Side-chain replacements in a minibinder against a bacterial CHRD domain

The starting design was a 71-residue helical minibinder that lay across the β-strands of its target, a bacterial CHRD domain-containing protein. All structures and binding effects described here were computed rather than measured, and may be mistaken.

Target sequence: MRRATTLGTLLLAATLAVSCADQNPKPTAPETDATAARATASGHRYFIAALRGASEVPPVTTDAVGSAGVMVNADGQGLTYMILVGRIDNVRMAHIHLGPPGANGDVVAWLYPPSPPPALIPGETNGVLAEGEITAANLVGPLAGRPISALIEQIRAGNTYVNVHTQQNPGGEIRGQLGRLEFTH

Starting binder sequence: DLKEISKEIFKRLLKRLEKSDDDPTSEEKKEMARDLFMLLVLTRYIVIINGDKKVLKEAEKVYKKITKKID

Computed backbone of the complex, before any changes:
């Protein structure tokens, strides 16, 4: 069955995907989030990554490709994300990592599955791999316990990438930096 | 089929632009933003898979018009 025919419906239904995950870090709701909300209203809020094996470190030879996106939500308290993949086998997980092009860095958010552990999809995937929302409660690694604005700042700085890990490439098979929209490329 | 989904999203966004309600509601803005977001991710994927950059030009036109209404 084709998974992609409901992308529009799944995105619209993403308002229902706010899970009550009882990850209980210290409550650190920053009082200064007004600056982040203003920046969201007047700043760039859409970021796209083209996912290719050549962007992995070291580069991976593969026919697999993908596109990942992140949108800063209007209230500045979350990110909406979506990953499309093509010609990729045996996906186990997908993440946002810190790091510039050419360097590997720590996982800061899980995109597929939305939280550990990894979940193998045997065989080829074409279409929507994952979609959902990230809030401060979803941050892990060096951003754990930080407000969502910490991740947004890293994305806006160009210091984050998305990759997709497969059984055959546990370090990642396809990768791309989250960057501002480019319509001419 | 991702091409068909992108066409549906284009049509939905263009209909919202034609309605010419001057101030969409907060919920309408959320829906338009999510449709636009999905379109941006889909059109990038279509370019990657097919090399068809024509869809990217159409997405840019819609992006500029929609963001004027919701940003």
């Amino acid at each position: 069955m084709r998974r992609a025919t409901t992308l529009g419906t799944l995105l619209l239904a993403a308002t229902l995907a706010v899970s009550c995950a009882d990850q209980n870090p210290k409550p650190t709701a920053p009082e200064t989030d007004a600056t982040a909300a203003r920046a969201t209203a007047s700043g760039h809020r859409y970021f796209i990554a083209a996912l290719r094996g050549a962007s992995e470190v070291p580069p991976v030879t593969t026919d697999a490709v993908g596109s990942a996106g992140v949108m800063v939500n209007a209230d500045g308290q979350g990110l909406t994300y979506m990953i499309l993949v093509g010609r990729i086998d045996n996906v186990r997980m997908a993440h946002i990592h810190l790091g510039p092009p050419g360097a590997n860095g720590d996982v800061v958010a899980w995109l597929y599955p939305p939280s550990p552990p990894p979940a193998l999809i045997p065989g080829e995937t074409n279409g929507v791999l994952a979609e959902g929302e990230i809030t401060a409660a979803n941050l892990v690694g060096p951003l754990a316990g930080r407000p969502i604005s910490a991740l947004i700042e890293q994305i806006r700085a160009g210091n984050t990438y998305v990759n997709v890990h497969t059984q055959q490439n546990p370090g990642g098979e396809i990768r791309g930096q989250l960057g501002r929209l480019e319509f001419t490329h | 089929d991702l091409k068909e989904i992108s066409k549906e999203i284009f049509k939905r966004l263009l209909k919202r632009l034609e309605k010419s309600d001057d101030d969409p509601t907060s919920e309408e803005k959320k829906e338009m933003a999510r449709d636009l977001f999905m379109l941006l991710v889909l059109t990038r994927y279509i370019v990657i898979i097919n090399g068809d950059k024509k869809v990217l030009k159409e997405a840019e036109k819609v992006y500029k018009k929609i963001t004027k209404k919701i940003d």

The binder's second helix ran from target Tyr46 and Met71, past Ser67, Met82 and Leu84, to Ala50 and Val65. Its third helix met target Tyr46 and the loop residues Leu181 and Phe183. Each variant was made from, and compared with, the best design so far, called the reference.

The first variant combined p.Phe37Thr and p.Val41Leu in helix 2. Phe37 had covered target Tyr46, Gly69 to Met71 and Thr80 to Met82, while Val41 had touched target Ser67, Met82 and Leu84. Predicted affinity turned out far lower. The binder shifted, and Thr37 reached only target Met82, although Leu41 added target Ile48 and Ala68. Losing the broad aromatic contact probably hurt, but the larger leucine may also have contributed.

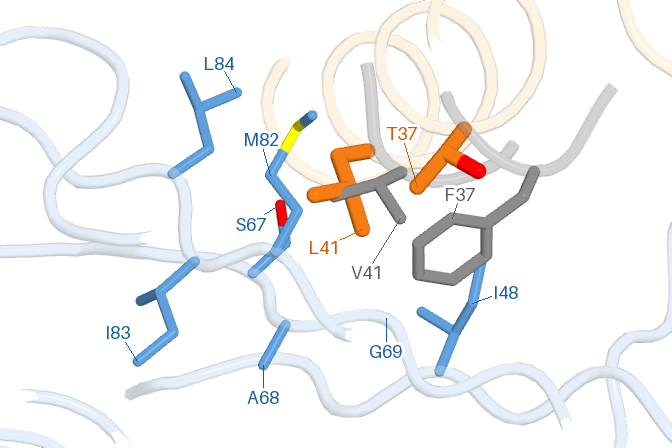
Replacements p.Phe37Thr and p.Val41Leu, with old side chains gray, new ones orange, and target residues, including Ser67, Met82 and Leu84, blue. Here and below, any dashes link polar atoms that lie close in one sampled model; only those that persist from model to model count as bonds in the text.

The replacement p.Tyr45Ala changed a helix 2 residue that lay against target Gly66, Ser67 and Leu84 to Gly86 and hydrogen-bonded to the Val85 backbone. The computed effect on affinity was detrimental. Alanine retained only target Leu84, presumably being too short to span the neighbouring strands.

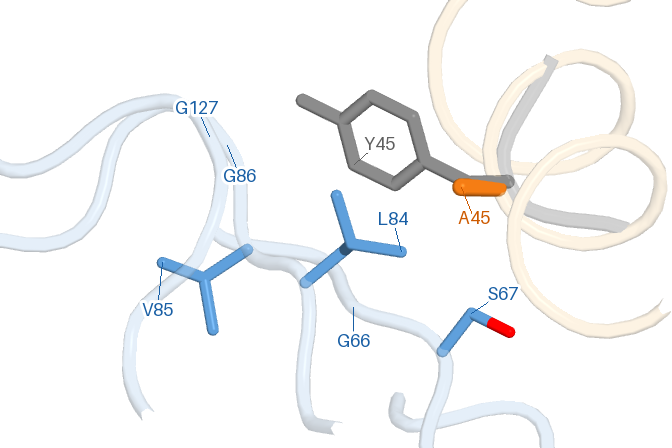
Replacement p.Tyr45Ala with target Ser67, Leu84 and Val85.

In helix 2, p.Leu36Glu altered a side chain resting on target Tyr46. Modelled binding came out much weaker than for the reference. Glutamate made no lasting contact, and the binder moved, separating its Tyr45 from target Gly66 and Gly86. A carboxylate was probably a poor substitute for hydrocarbon beside the aromatic ring.

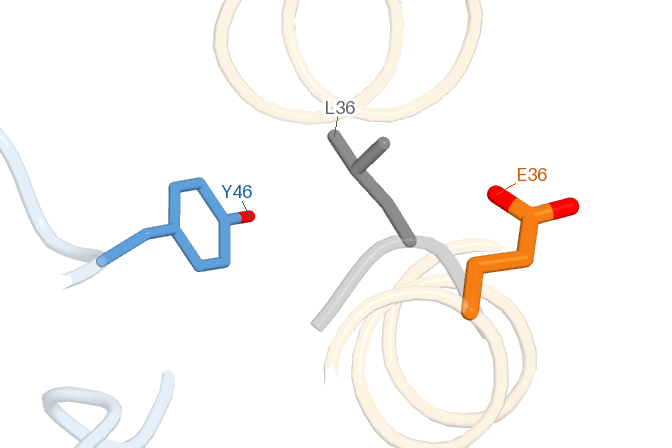
Replacement p.Leu36Glu beside target Tyr46.

With p.Tyr45Glu, an acid replaced the ring lying over target Ser67, Leu84 and Val85. Recognition of the target was predicted to deteriorate sharply. No reliable bound arrangement emerged. Glutamate may have added the cost of burying a charge to the loss of the ring, which would explain why it fared worse than alanine.

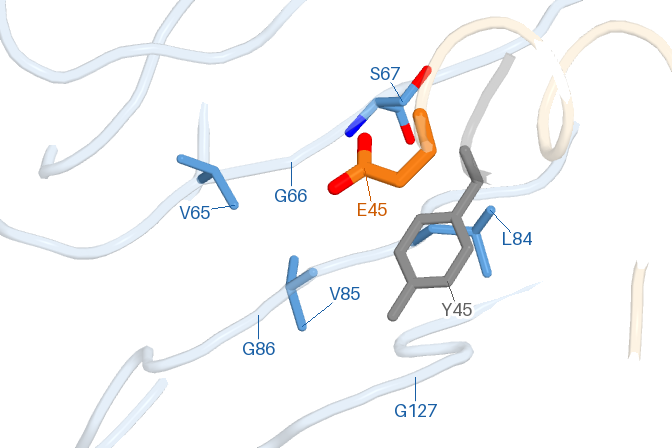
Replacement p.Tyr45Glu with target Gly66, Leu84 and Val85.

Another variant paired p.Leu40Lys in helix 2 with p.Ala59Glu in helix 3. Leu40 had nestled against target Tyr46, Leu181 and Phe183, the last of which Ala59 only grazed. Computed affinity turned out much lower. In the shifted complex, Lys40 touched target Tyr46 and Ile48 but not the loop, and Glu59 still only grazed target Phe183. Charge probably suited this nonpolar patch poorly, though neither replacement was tested alone.

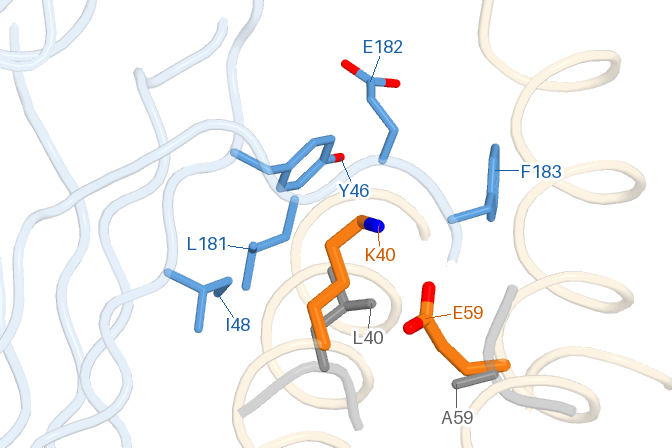
Replacements p.Leu40Lys and p.Ala59Glu with target Tyr46, Leu181 and Phe183.

At the end of helix 2, p.Ile49Ser replaced a residue touching target Val65. No appreciable effect on affinity was expected. Serine scarcely reached that valine and binder Tyr45 lost its hydrogen bond, but binder Arg44 gained target Ala50, among other new contacts. The isoleucine appeared dispensable, although the reference was retained.

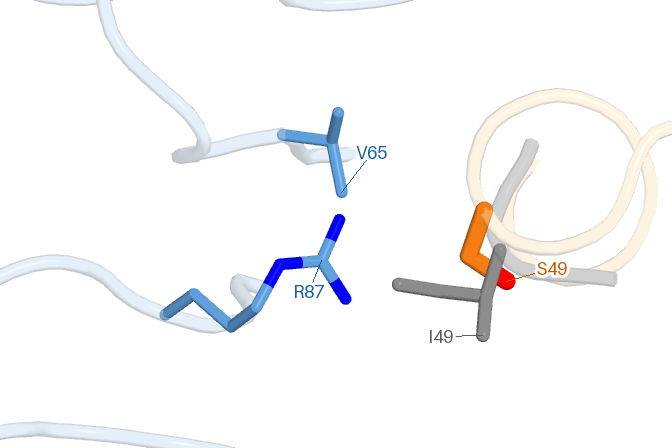
Replacement p.Ile49Ser with target Val65 and Arg87.

Next came p.Glu31Asp and p.Phe37Tyr, both in helix 2. Glu31 had no stable partner, whereas Phe37 occupied the target surface around Tyr46, Gly69 and Tyr81. Predicted binding came out about equal to that of the reference, and the pair was not adopted. Asp31 remained free, while Tyr37 kept most of the ring's contacts and hydrogen-bonded to the backbone of target Gly69, Tyr81 and Met82. Losses elsewhere, including the bond from binder Arg44 to target Glu182, may have offset these gains.

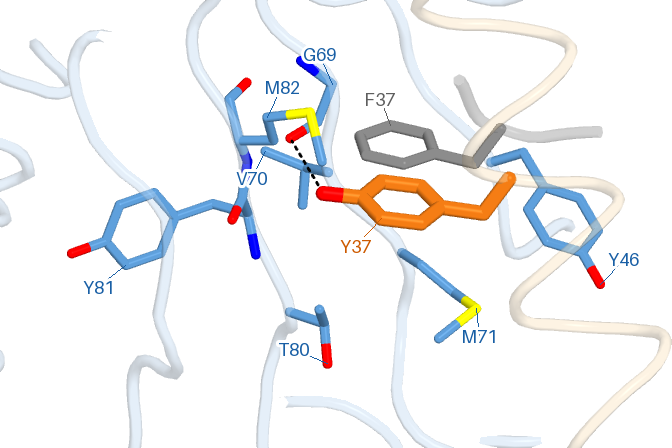
Replacement p.Phe37Tyr with target Gly69, Tyr81 and Met82.

The replacements p.Asp35Gly and p.Glu60Pro changed, respectively, a helix 2 residue without lasting target contact and a helix 3 residue leaning on target Phe183. Recognition was expected to deteriorate greatly. Pro60 still met that ring, but the binder sat differently. Glycine and proline both tend to destabilize helices, so either could have been responsible.

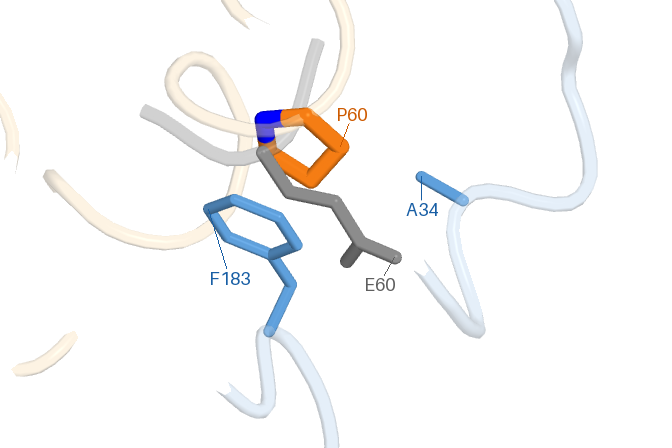
Replacement p.Glu60Pro with target Ala34 and Phe183, the old binder superimposed on the new arrangement.

In helix 1, p.Ile5Met changed a residue with no persistent target contact. Modelled affinity turned out essentially unchanged, and the reference stood. Methionine likewise found no partner, which probably explained the tolerance despite some contacts lost along helix 2.

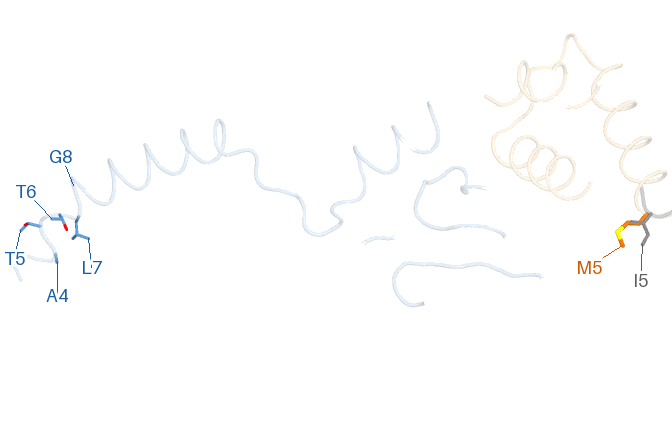
Replacement p.Ile5Met with target Ala4 to Gly8.

The replacement p.Leu36Arg put a positive charge where leucine had met target Tyr46. The predicted effect on affinity was strongly detrimental. Arginine only brushed the ring, and the binder shifted. Together with the glutamate result, this suggested a need for nonpolar packing that neither charged residue supplied.

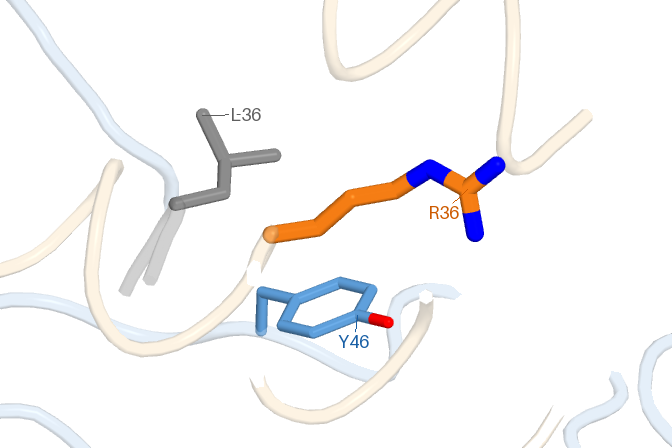
Replacement p.Leu36Arg with target Tyr46, the old binder superimposed on the new arrangement.

A further variant joined p.Ile5Val to p.Val41Arg. Ile5 lacked a steady partner, while Val41 sat against target Ser67, Met82 and Leu84. Computed binding came out far weaker than for the reference, and the binder could not be placed reliably. A long, charged residue in the middle of the interface seemed the likelier cause, although it was not tested separately.

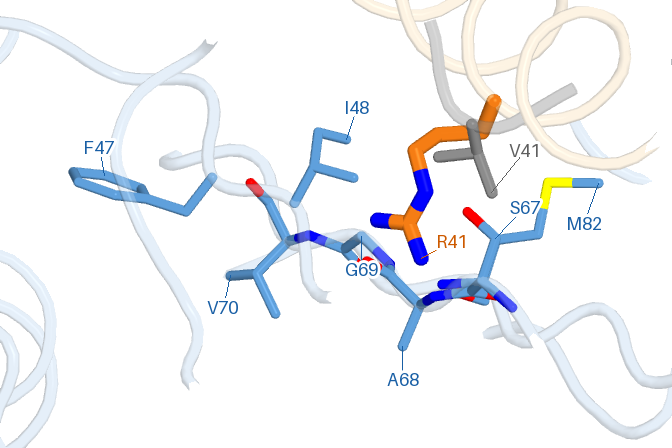
Replacement p.Val41Arg overlaid on the reference complex, with target Ile48, Ser67 and Met82.

On its own, p.Val41His introduced a polar ring at the same contact with target Ser67, Met82 and Leu84. Recognition was predicted to deteriorate severely. No dependable complex resulted, perhaps because histidine was too bulky or too polar for the space valine had filled.

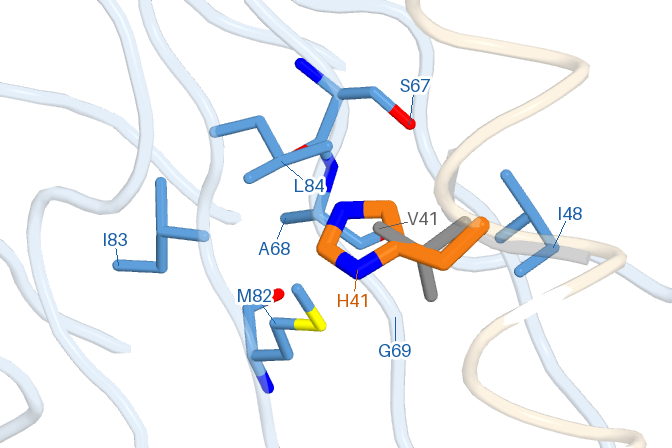
Replacement p.Val41His overlaid on the reference complex, with target Ser67, Met82 and Leu84.

In helix 3, p.Tyr63Pro replaced a ring touching target Tyr46, Leu181 and Phe183. Predicted affinity turned out far lower, with no trustworthy placement of the binder. Proline probably both removed the aromatic packing and disturbed the helix, since it has no backbone amide hydrogen to donate.

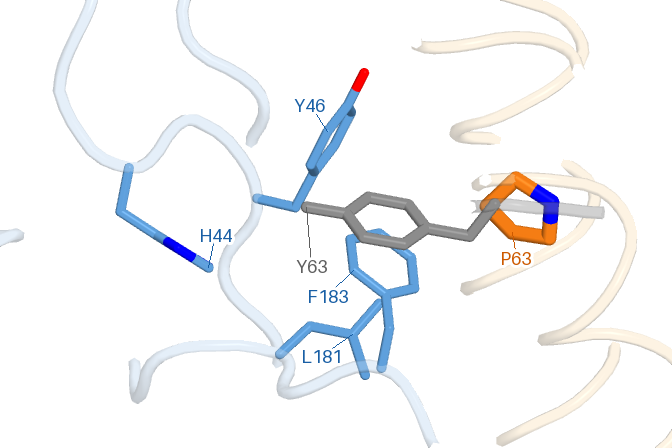
Replacement p.Tyr63Pro with target Tyr46, Leu181 and Phe183.

The replacement p.Val41Phe offered a nonpolar ring to valine's partners, target Ser67, Met82 and Leu84. The modelled effect on affinity was highly detrimental, and no convincing complex was found. Because phenylalanine preserved hydrophobicity, excess size became the simplest explanation, consistent also with the leucine, arginine and histidine variants.

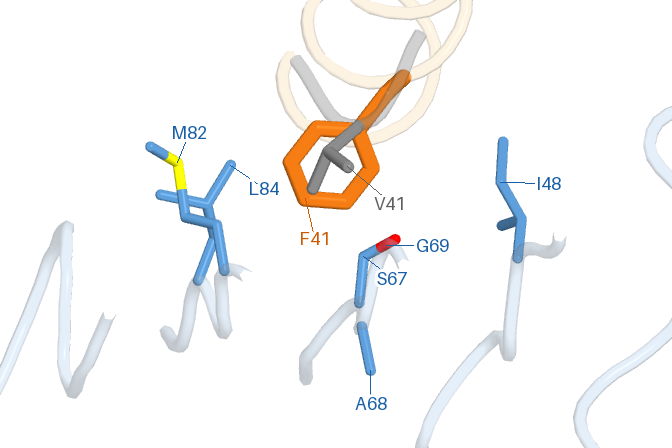
Replacement p.Val41Phe overlaid on the reference complex, with target Ser67, Met82 and Leu84.

Within helix 2, p.Ala33Thr accompanied p.Leu42Arg. Ala33 had lightly brushed target Arg45, Tyr46 and Met71, and Leu42 had rested on target Leu84. Predicted binding came out much weaker than for the reference. Thr33 engaged target Tyr46 and Arg42 met target Met82 and Leu84, but in a different binding arrangement. Either larger side chain might have displaced the helix.

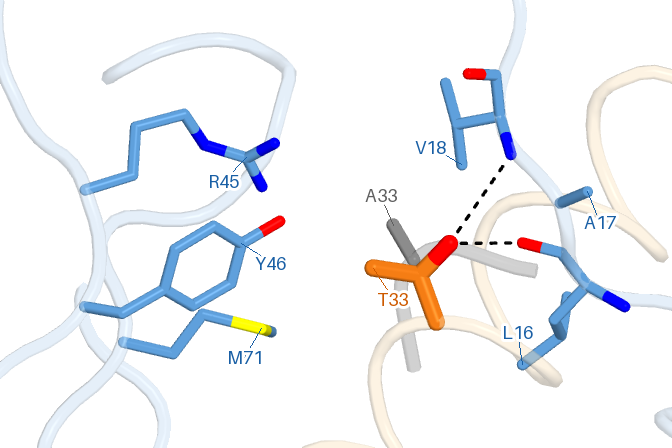
Replacement p.Ala33Thr with target Arg45, Tyr46 and Met71.

Near the end of helix 2, p.Ile48Val shortened a side chain touching target Ala50 and Val65. Recognition was predicted to improve, and this variant became the reference. Valine kept both partners and added target Arg52. The binder shifted, bringing its Leu2, Val41 and Arg44 against target Asn126, Ala68 and Ala50, respectively. The smaller residue may have let the helix settle more snugly.

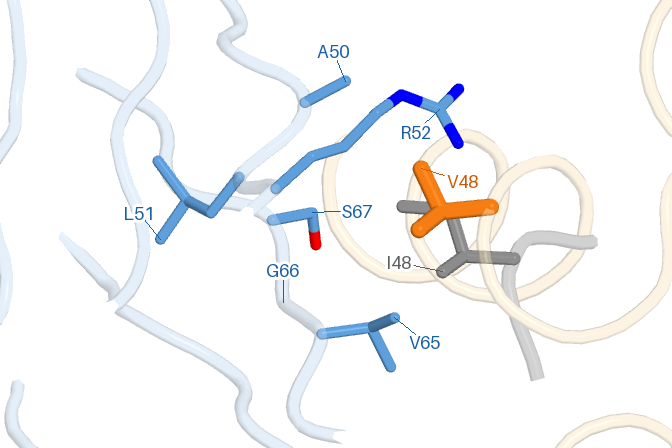
Replacement p.Ile48Val with target Ala50, Arg52 and Val65.

On this background, p.Leu40Tyr enlarged a residue lying among target Tyr46, Ile48, Leu181 and Phe183. Computed affinity turned out far lower than for the new reference. The binder had no well-defined position, suggesting that a rigid ring with a hydroxyl group could not fit where leucine had.

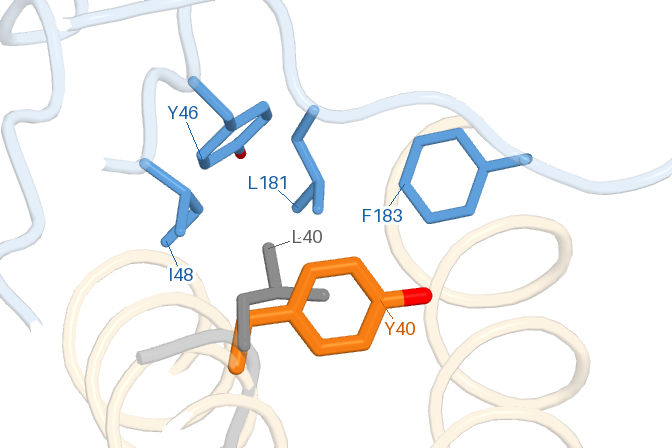
Replacement p.Leu40Tyr with target Tyr46, Ile48, Leu181 and Phe183.

The pair p.Lys30Glu, in helix 2, and p.Asn50Gly, in the following loop, changed residues without lasting target contacts. The predicted effect on affinity was beneficial, and both were kept. Glu30 just grazed target Ala74, and Gly50 had no partner. As the binder shifted, its Val48 gained target Gly66 and its Ile49 left target Val65. These contacts did not explain the gain. Altered charge or an easier turn at glycine might have helped, but neither was isolated.

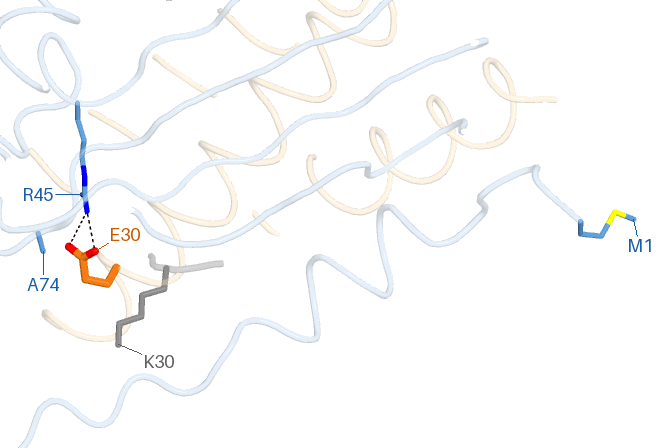
Replacement p.Lys30Glu with target Met1, Arg45 and Ala74.

The best design overall thus carried p.Lys30Glu, p.Ile48Val and p.Asn50Gly. Its interface was modelled with confidence, and it was predicted to bind better than the starting design.

Final binder sequence: DLKEISKEIFKRLLKRLEKSDDDPTSEEKEEMARDLFMLLVLTRYIVVIGGDKKVLKEAEKVYKKITKKID

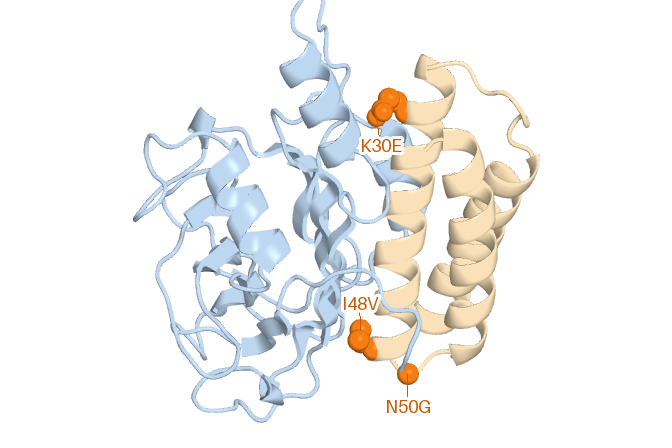
The final complex, with the target pale blue, the binder pale orange and side chains differing from the start as orange spheres.

For this target, the predictions favored a largely nonpolar helix face closely fitted to the strands. They favored aromatic rings at binder position 37 (phenylalanine or tyrosine), over target Gly69 and Tyr81, and at position 45, beside target Leu84 and Val85. Compact valines suited position 41, against target Ser67, and position 48, against target Ala50 and Val65. Binder Leu36, Leu40 and Tyr63 together covered the patch formed by target Tyr46, Leu181 and Phe183, while binder Arg44, never varied, bonded to the backbone of target Glu182. Binder positions 5 and 49 appeared more forgiving. The predictions disfavored charge at positions 36, 40 and 45, extra bulk at 40 and 41, loss of the interface rings, and proline within helix 3.